# Substitutions in a nanobody against a DUF4377 protein

How does a binder hold a surface where aromatic rings lie among polar side chains? Rings favor snug nonpolar cover, while buried polar groups need partners to replace the water they lose. Here a nanobody meets that problem on a DUF4377 domain-containing protein from Xanthocytophaga.

Target: MKIKIVTIVALALYLCGCKKEEKQPEYGCDSPVLSTVRDVPGVLYYNKANNNISLVTQAGSIFGFYQVCNPEYEQFEQLNYKTQDSIPVLFDGQLKASEPQMSPAVYTYYTITILSISKR

Starting nanobody: QVQLVESGGGLVQAGGSLRLSCTASGYGFLVIIMAWYRQAPGKERELVAAIALDGGTNYADSVKGRFTISRDNTKNTVSLQMDSLKPEDTAVYYCNAASRDDNGNRVRDFWGQGTQVTVSS

Computed backbone of the complex, before any changes:
Amino acid sequence: MKIKIVTIVALALYLCGCKKEEKQPEYGCDSPVLSTVRDVPGVLYYNKANNNISLVTQAGSIFGFYQVCNPEYEQFEQLNYKTQDSIPVLFDGQLKASEPQMSPAVYTYYTITILSISKR
Amino acid sequence: QVQLVESGGGLVQAGGSLRLSCTASGYGFLVIIMAWYRQAPGKERELVAAIALDGGTNYADSVKGRFTISRDNTKNTVSLQMDSLKPEDTAVYYCNAASRDDNGNRVRDFWGQGTQVTVSS
């Protein structure tokens, strides 16, 4: 059981003194952190054609699809993922809202900034 | 864009078997999950079975032990072997494929047109 703490802090912005009014998007990598997850088992998939990665989890009958906000984080390179189709991983990250989209009820879509990722 | 081509539906007596097949084709997408859904008249579409690129599977409770999903990753083909069929398995079966799009900003899924499975008593 975890207490979700939303911390909204005015950034240490410097000039003009009137730069504190900023709106965060409702979803995506620049949106507020909804929660922090730890030790989540999943699979990393690499798409050679688009040079992108996908993190996918399965909990019972529910698949989680994660859009990674920081794919150049050095721990991804340490996985050597470009030489493999898929890698079982454990990851920690900051969850953010995903763009609304129509999908089957068995898929849940997330946006995440990865804090830690390693092969399992 | 991804296109799905399905085959293998038909009429069968209770206790019989059918094998459905679906091939995903296209470029720029990595098809991570392939699945079969079904929809009977008057009911909502429901998951039957799914298989991930790494071989992980998921089955609806109503078909566990009777249906087997399998996948050929080199052809992006998913198959559903349906054994010990019951009249309640009668439905239109739809192939589904889930991937990220070309820009990696959205998860996309693609649907086949459906194939009828009818199980007579």

Every structure and binding outcome here is computed, not measured. Numbering is sequential along each chain, not an antibody scheme. Substitutions are always the binder's, and each variant is built on and compared with the baseline, the best design so far.

## D54A

Binder D54 sits in the CDR2 loop, with contacts unknown because the starting design has no reliable pose. What does D54A do to affinity?

Prediction: It lowers it. The pose remains uncertain, so no contact explains why.

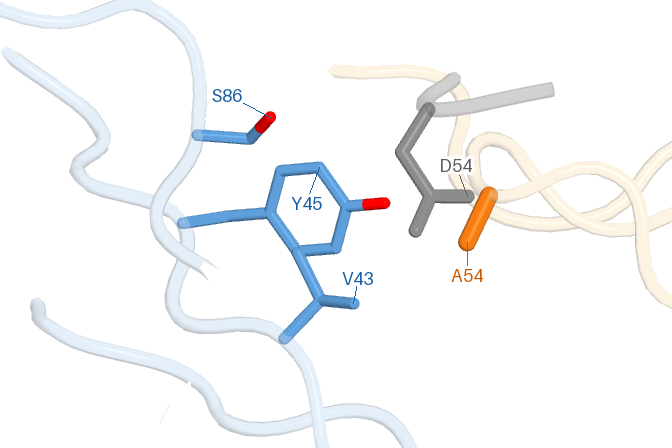
D54A near target V43, Y45 and S86, with the old side chain gray, the new one orange and target residues blue. Dashes in these pictures mark polar contacts in a single prediction; the text counts only contacts that most of the models share.

## L30I

Binder L30, in CDR1, likewise has no dependable contacts. Should L30I leave binding intact or change it?

Prediction: It changes it for the worse. Branching moves nearer the backbone, but without a trustworthy pose the cause is unclear.

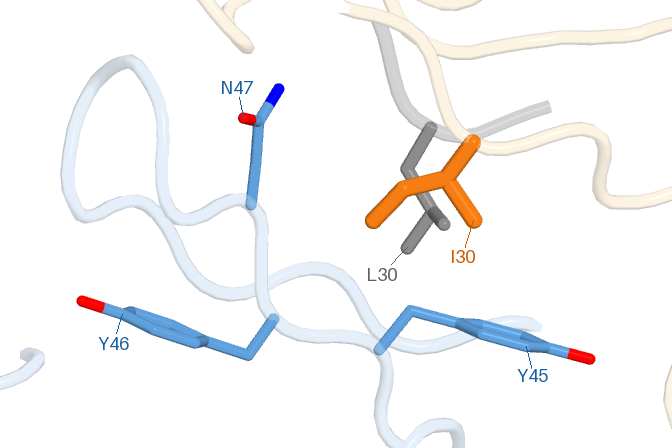
L30I near target Y45, Y46 and N47.

## N96E+R100Y

Both binder positions lie in CDR3, with partners unknown. How does affinity respond to N96E+R100Y?

Prediction: It falls. Docking is still unresolved, and neither substitution can be singled out.

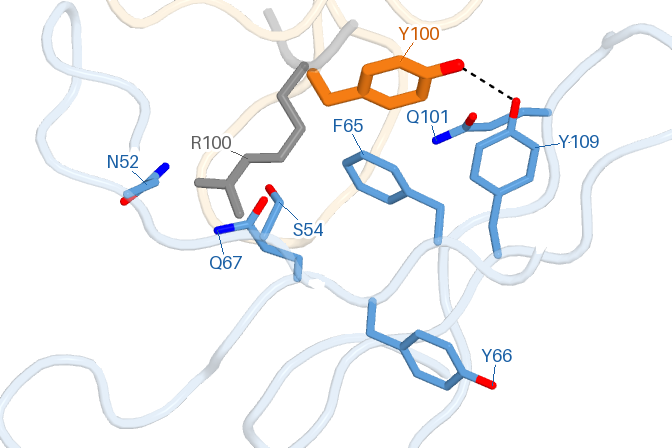
R100Y near target S54, F65, Q67 and Y109.

## A52L+L53R

These CDR2 neighbors have no established contacts. Is A52L+L53R favorable or unfavorable for binding?

Prediction: Favorable, and this becomes the baseline. A credible pose appears, with binder L52 against target V56 and F63, while binder R53 lies on target Y45 and forms a salt bridge with D85. Nonpolar cover and charge pairing plausibly anchor the loop together.

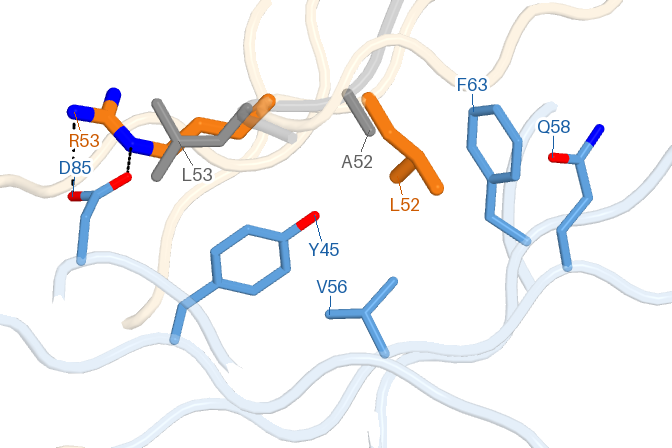
A52L+L53R with target Y45, V56, F63 and D85.

## R100Q

Binder R100 rests on target S54 and hydrogen-bonds to the I53 backbone. Would R100Q strengthen the grip?

Prediction: Yes, and it is kept. Binder Q100 hydrogen-bonds to target S54, and binder D109 gains contact with target Y107. A shorter, uncharged side chain may be easier to accommodate here.

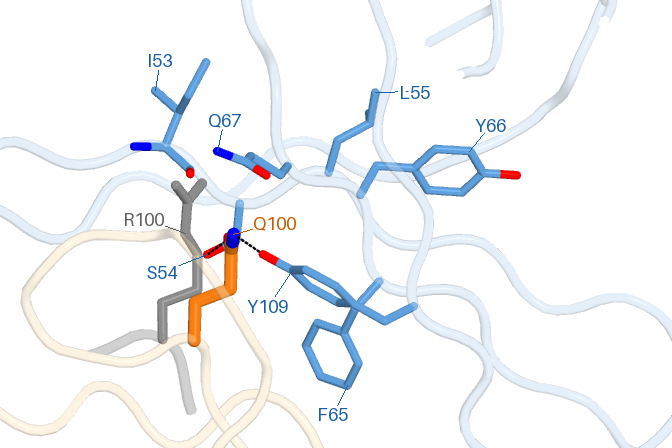
R100Q near target I53, S54 and F65.

## Q100M

Binder Q100 touches and hydrogen-bonds to target S54. What does Q100M do to affinity?

Prediction: It leaves it about unchanged, so Q100 stays. Methionine lies against target F65 and Y109 instead, suggesting that nonpolar contact can offset the lost hydrogen bond.

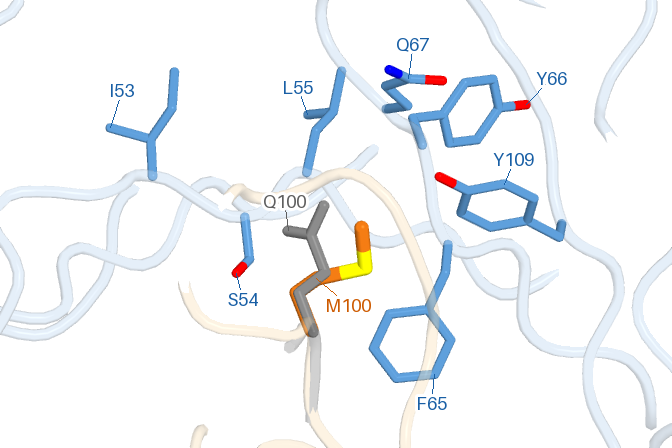
Q100M near target S54, F65 and Y109.

## L30N+Q100I

Binder L30 leans on target N47, and binder Q100 bonds to target S54. Should binding survive L30N+Q100I unchanged?

Prediction: No, it becomes much weaker. Asparagine only grazes target N47, isoleucine meets target F65, and binder G28 loses its backbone bond to N47. Either substitution could be responsible.

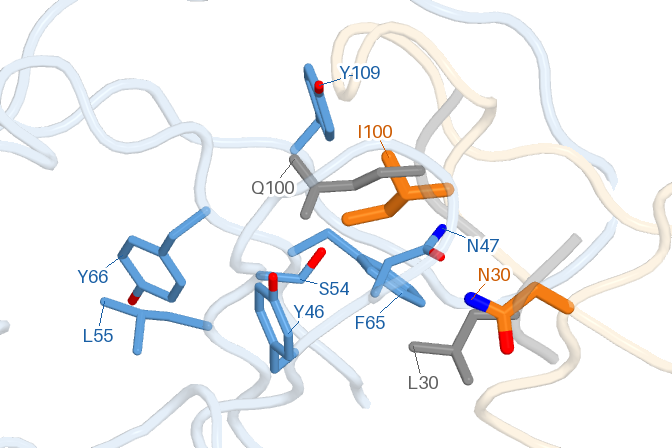
L30N+Q100I near target N47, S54 and F65.

## L30T

Binder L30 contacts target N47. Which way does affinity move with L30T?

Prediction: It falls. Threonine hydrogen-bonds to target N47, but the bond from binder G28 disappears. Leucine's shape may matter more than a polar partner.

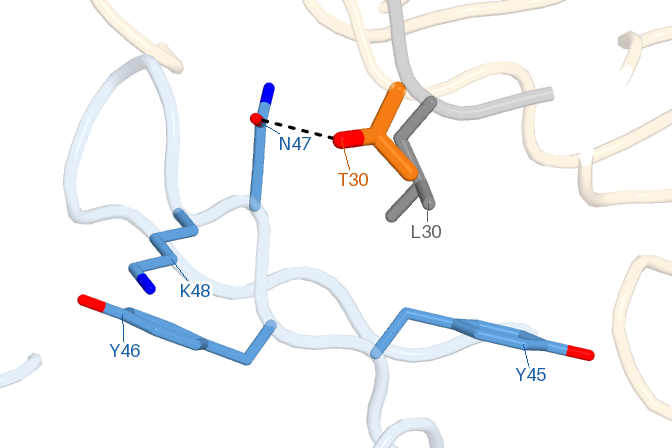
L30T beside target Y45, Y46 and N47.

## D54Y+R106I

Binder D54 touches and hydrogen-bonds to target Y45, while R106 in CDR3 brushes target E99 and Q101. Does D54Y+R106I help or hurt binding?

Prediction: It hurts greatly, and the pose becomes unreliable. Added bulk at 54 or lost charge at 106 could contribute, but the two are not separated.

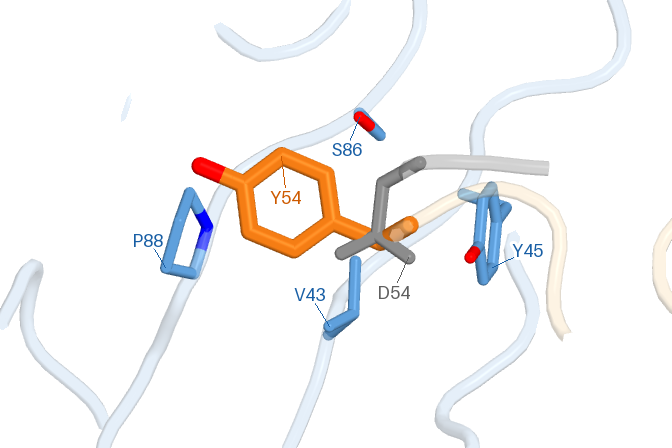
D54Y near target V43, Y45 and S86.

## L30R+D109N

Binder L30 meets target N47, and binder D109 in CDR3 meets target Y107. Would L30R+D109N tighten the hold?

Prediction: No, it weakens it sharply. Arginine bonds to the target's Y46 backbone and asparagine to target Y109, yet binder G28, I33 and D54 each lose an interaction. The new bonds may come at the expense of the surrounding fit.

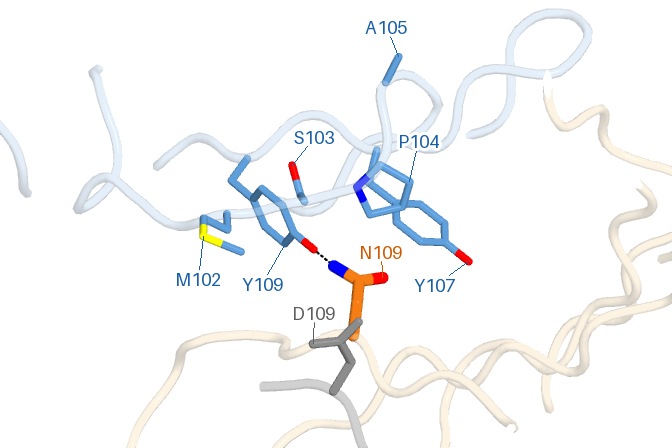
D109N near target P104, Y107 and Y109.

## I33L

Binder I33, in CDR1, sits against target F63, F65 and Y107. What happens to affinity with I33L?

Prediction: It rises greatly, giving a new baseline. Leucine touches the same rings, while binder Y37 and N96 gain interactions with target Y107, and binder Q100 bonds to target N47. Branching farther from the backbone probably lets the surfaces settle together.

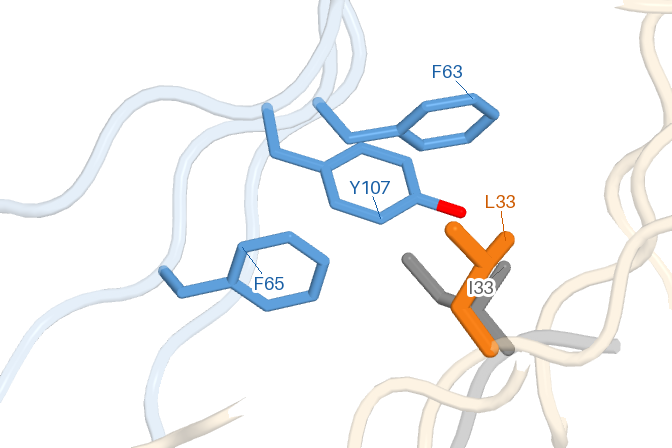
I33L against target F63, F65 and Y107.

## I32Y

Binder I32, also in CDR1, covers target Y45, V56 and F65. Should I32Y preserve binding or alter it?

Prediction: It alters it for the worse. Tyrosine keeps those partners and bonds to target S54, but binder D54 stops packing against target V43 and Y45. The ring may disturb its neighbors in this background.

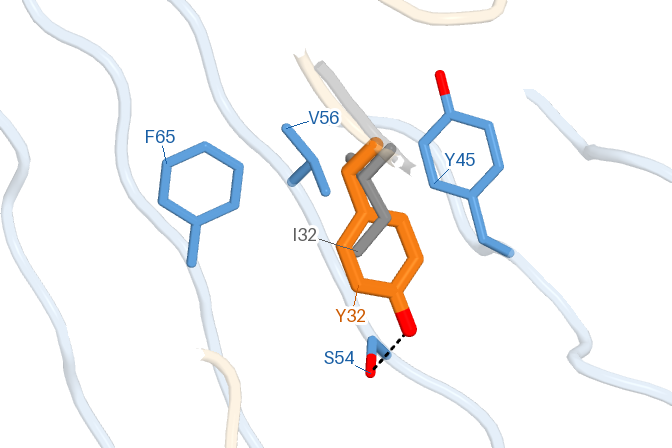
I32Y among target Y45, S54, V56 and F65.

## D54A+A98V

Binder D54 contacts target V43 and Y45, bonding to the latter, and A98 in CDR3 touches target F65. How does affinity change with D54A+A98V?

Prediction: It rises, and both are carried forward. Binder A54 bonds to target Y45 through its backbone, while valine spans target F65 and Y107, perhaps filling space between the rings. D54A alone fared worse in the starting design, so its partner or the changed background may matter.

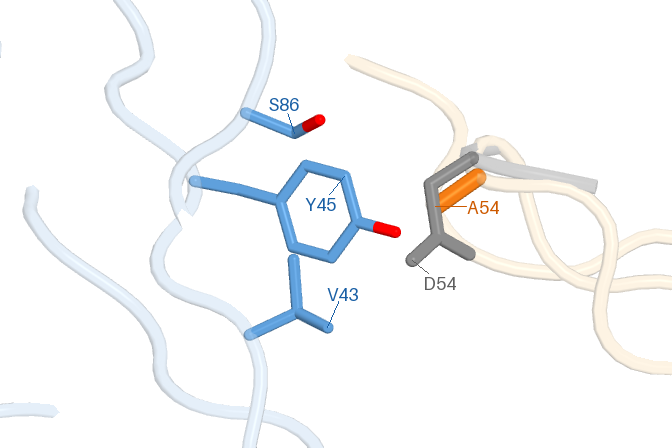
D54A near target V43, Y45 and S86.

## S99I

Binder S99, in CDR3, makes no lasting target contact. Is S99I favorable or unfavorable?

Prediction: Neither, it looks neutral, and serine stays. Isoleucine also finds no steady partner, which probably explains the indifference.

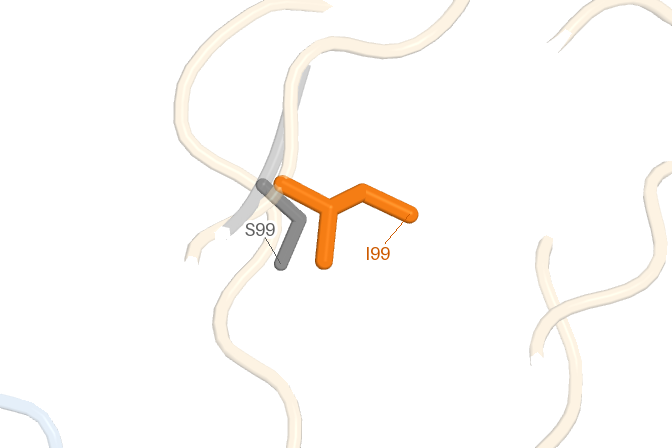
S99I, with no target residue close enough to draw.

## I32Y+N58A+V107I

Binder I32 covers target Y45, V56 and F65. Binder N58 in CDR2 touches target S61 and F63, bonding to the S61 backbone. Binder V107 in CDR3 meets target F65, Q67 and Y109. Would I32Y+N58A+V107I strengthen the grip?

Prediction: Yes, and all three join the baseline. Tyrosine again bonds to target S54, alanine keeps the packing without the bond, and isoleucine trades target Q67 for Y66. Binder Q100 gains bonds to target N52 and Q67. Since I32Y alone fared worse earlier, its value seems to depend on its surroundings.

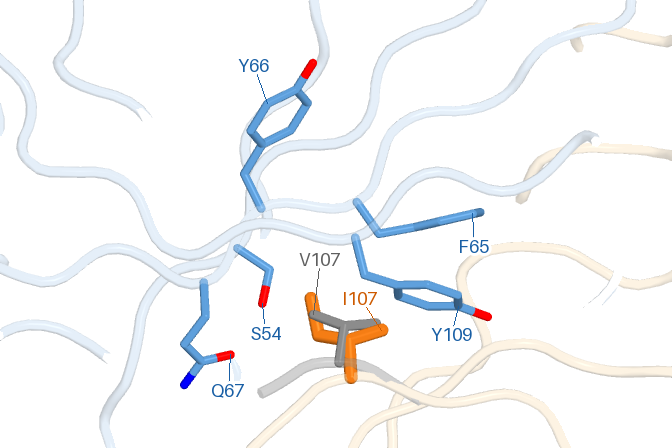
V107I near target F65, Y66, Q67 and Y109.

## Y32D

Binder Y32 covers target Y45, V56 and F65 and bonds to S54. What does Y32D do to affinity?

Prediction: It lowers it drastically, leaving no reliable pose. A short, charged side chain probably suits this largely nonpolar patch poorly.

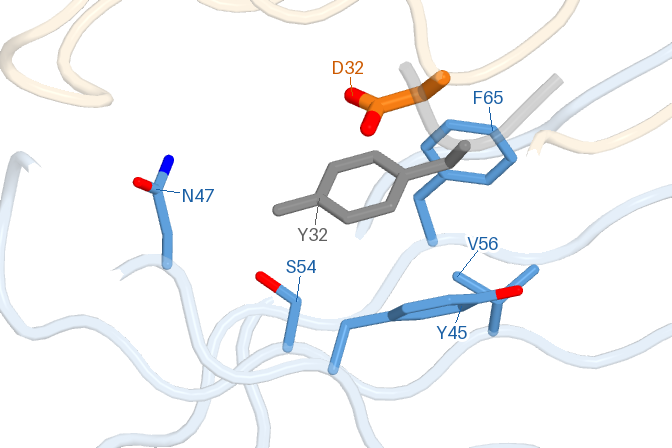
Y32D near target Y45, S54, V56 and F65.

## L30Y+L33I

Binder L30 touches target Y45 and N47, and binder L33 touches target F63, F65 and Y107. Should L30Y+L33I leave binding as it is?

Prediction: No, it worsens it. Tyrosine adds hydrogen bonds to target D85, but isoleucine misses target Y107. Undoing the helpful I33L is a plausible cause, though L30Y may contribute.

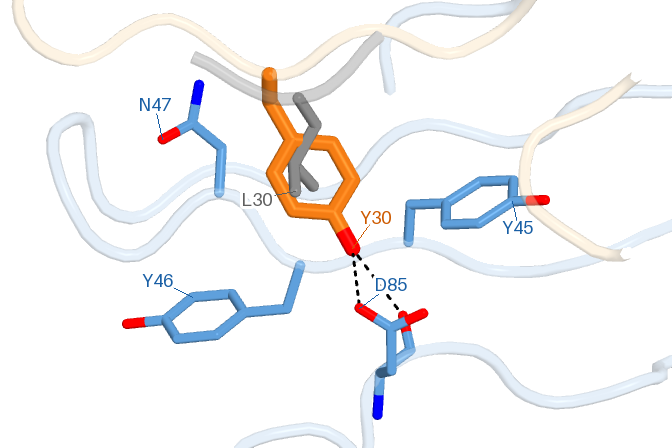
L30Y near target Y45, N47 and D85.

## N103R

Binder N103, in CDR3, only skims target N50. How does affinity respond to N103R?

Prediction: It holds about steady, so asparagine stays. Arginine is just as peripheral and probably gains little from its charge.

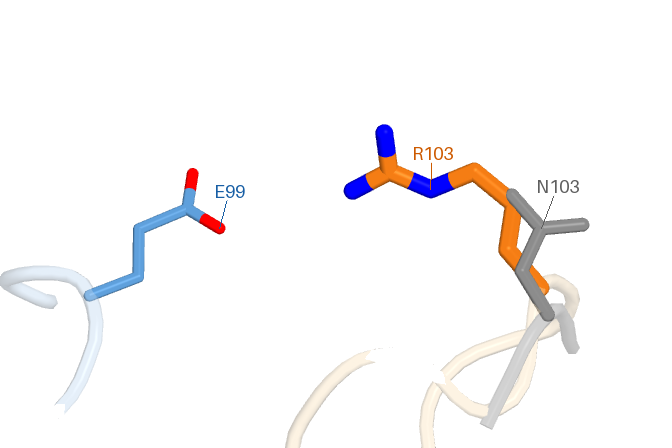
N103R with target E99.

## The best design

The best design comes from the I32Y+N58A+V107I variant and also carries I33L, A52L, L53R, D54A, A98V and R100Q. It has a confidently modelled interface and is predicted to bind far better than the start.

Sequence: QVQLVESGGGLVQAGGSLRLSCTASGYGFLVYLMAWYRQAPGKERELVAAILRAGGTAYADSVKGRFTISRDNTKNTVSLQMDSLKPEDTAVYYCNAVSQDDNGNRIRDFWGQGTQVTVSS

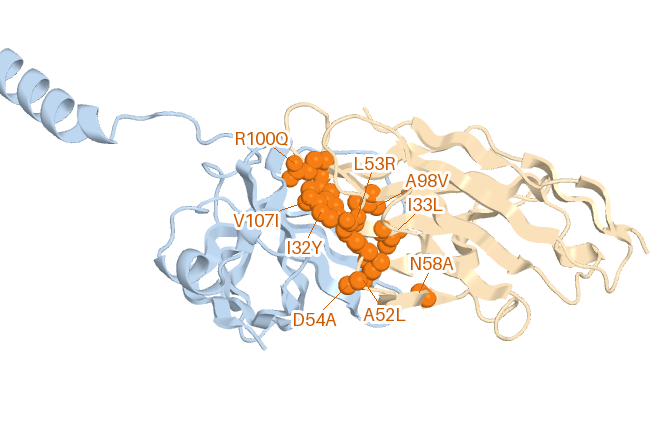
The final complex, with the target pale blue, the binder pale orange and substituted side chains as orange spheres.

## What this target wants

The predictions favor well-fitted nonpolar cover for target V56, F63, F65 and Y107. On the binder, leucine at 33 has the clearest support, with L52, V98 and I107 adopted in combinations. Position 32 appears to need hydrophobic bulk, whether isoleucine or, in suitable company, tyrosine. Binder framework residues Y37 and W111 extend the cover to target P104.

Around that core, the models pair binder R53 with target D85 and binder R106 with target E99. Binder Q100 bonds among target N47, N50, N52, S54 and Q67, although methionine did about as well in an earlier background. Binder 99 and 103 seem tolerant of change.

The predictions argue against aspartate at binder 32, isoleucine at 33 and the D54Y+R106I pair, and every variant replacing L30 fared worse. Above all, they discourage adding a hydrogen bond at the cost of the neighboring fit.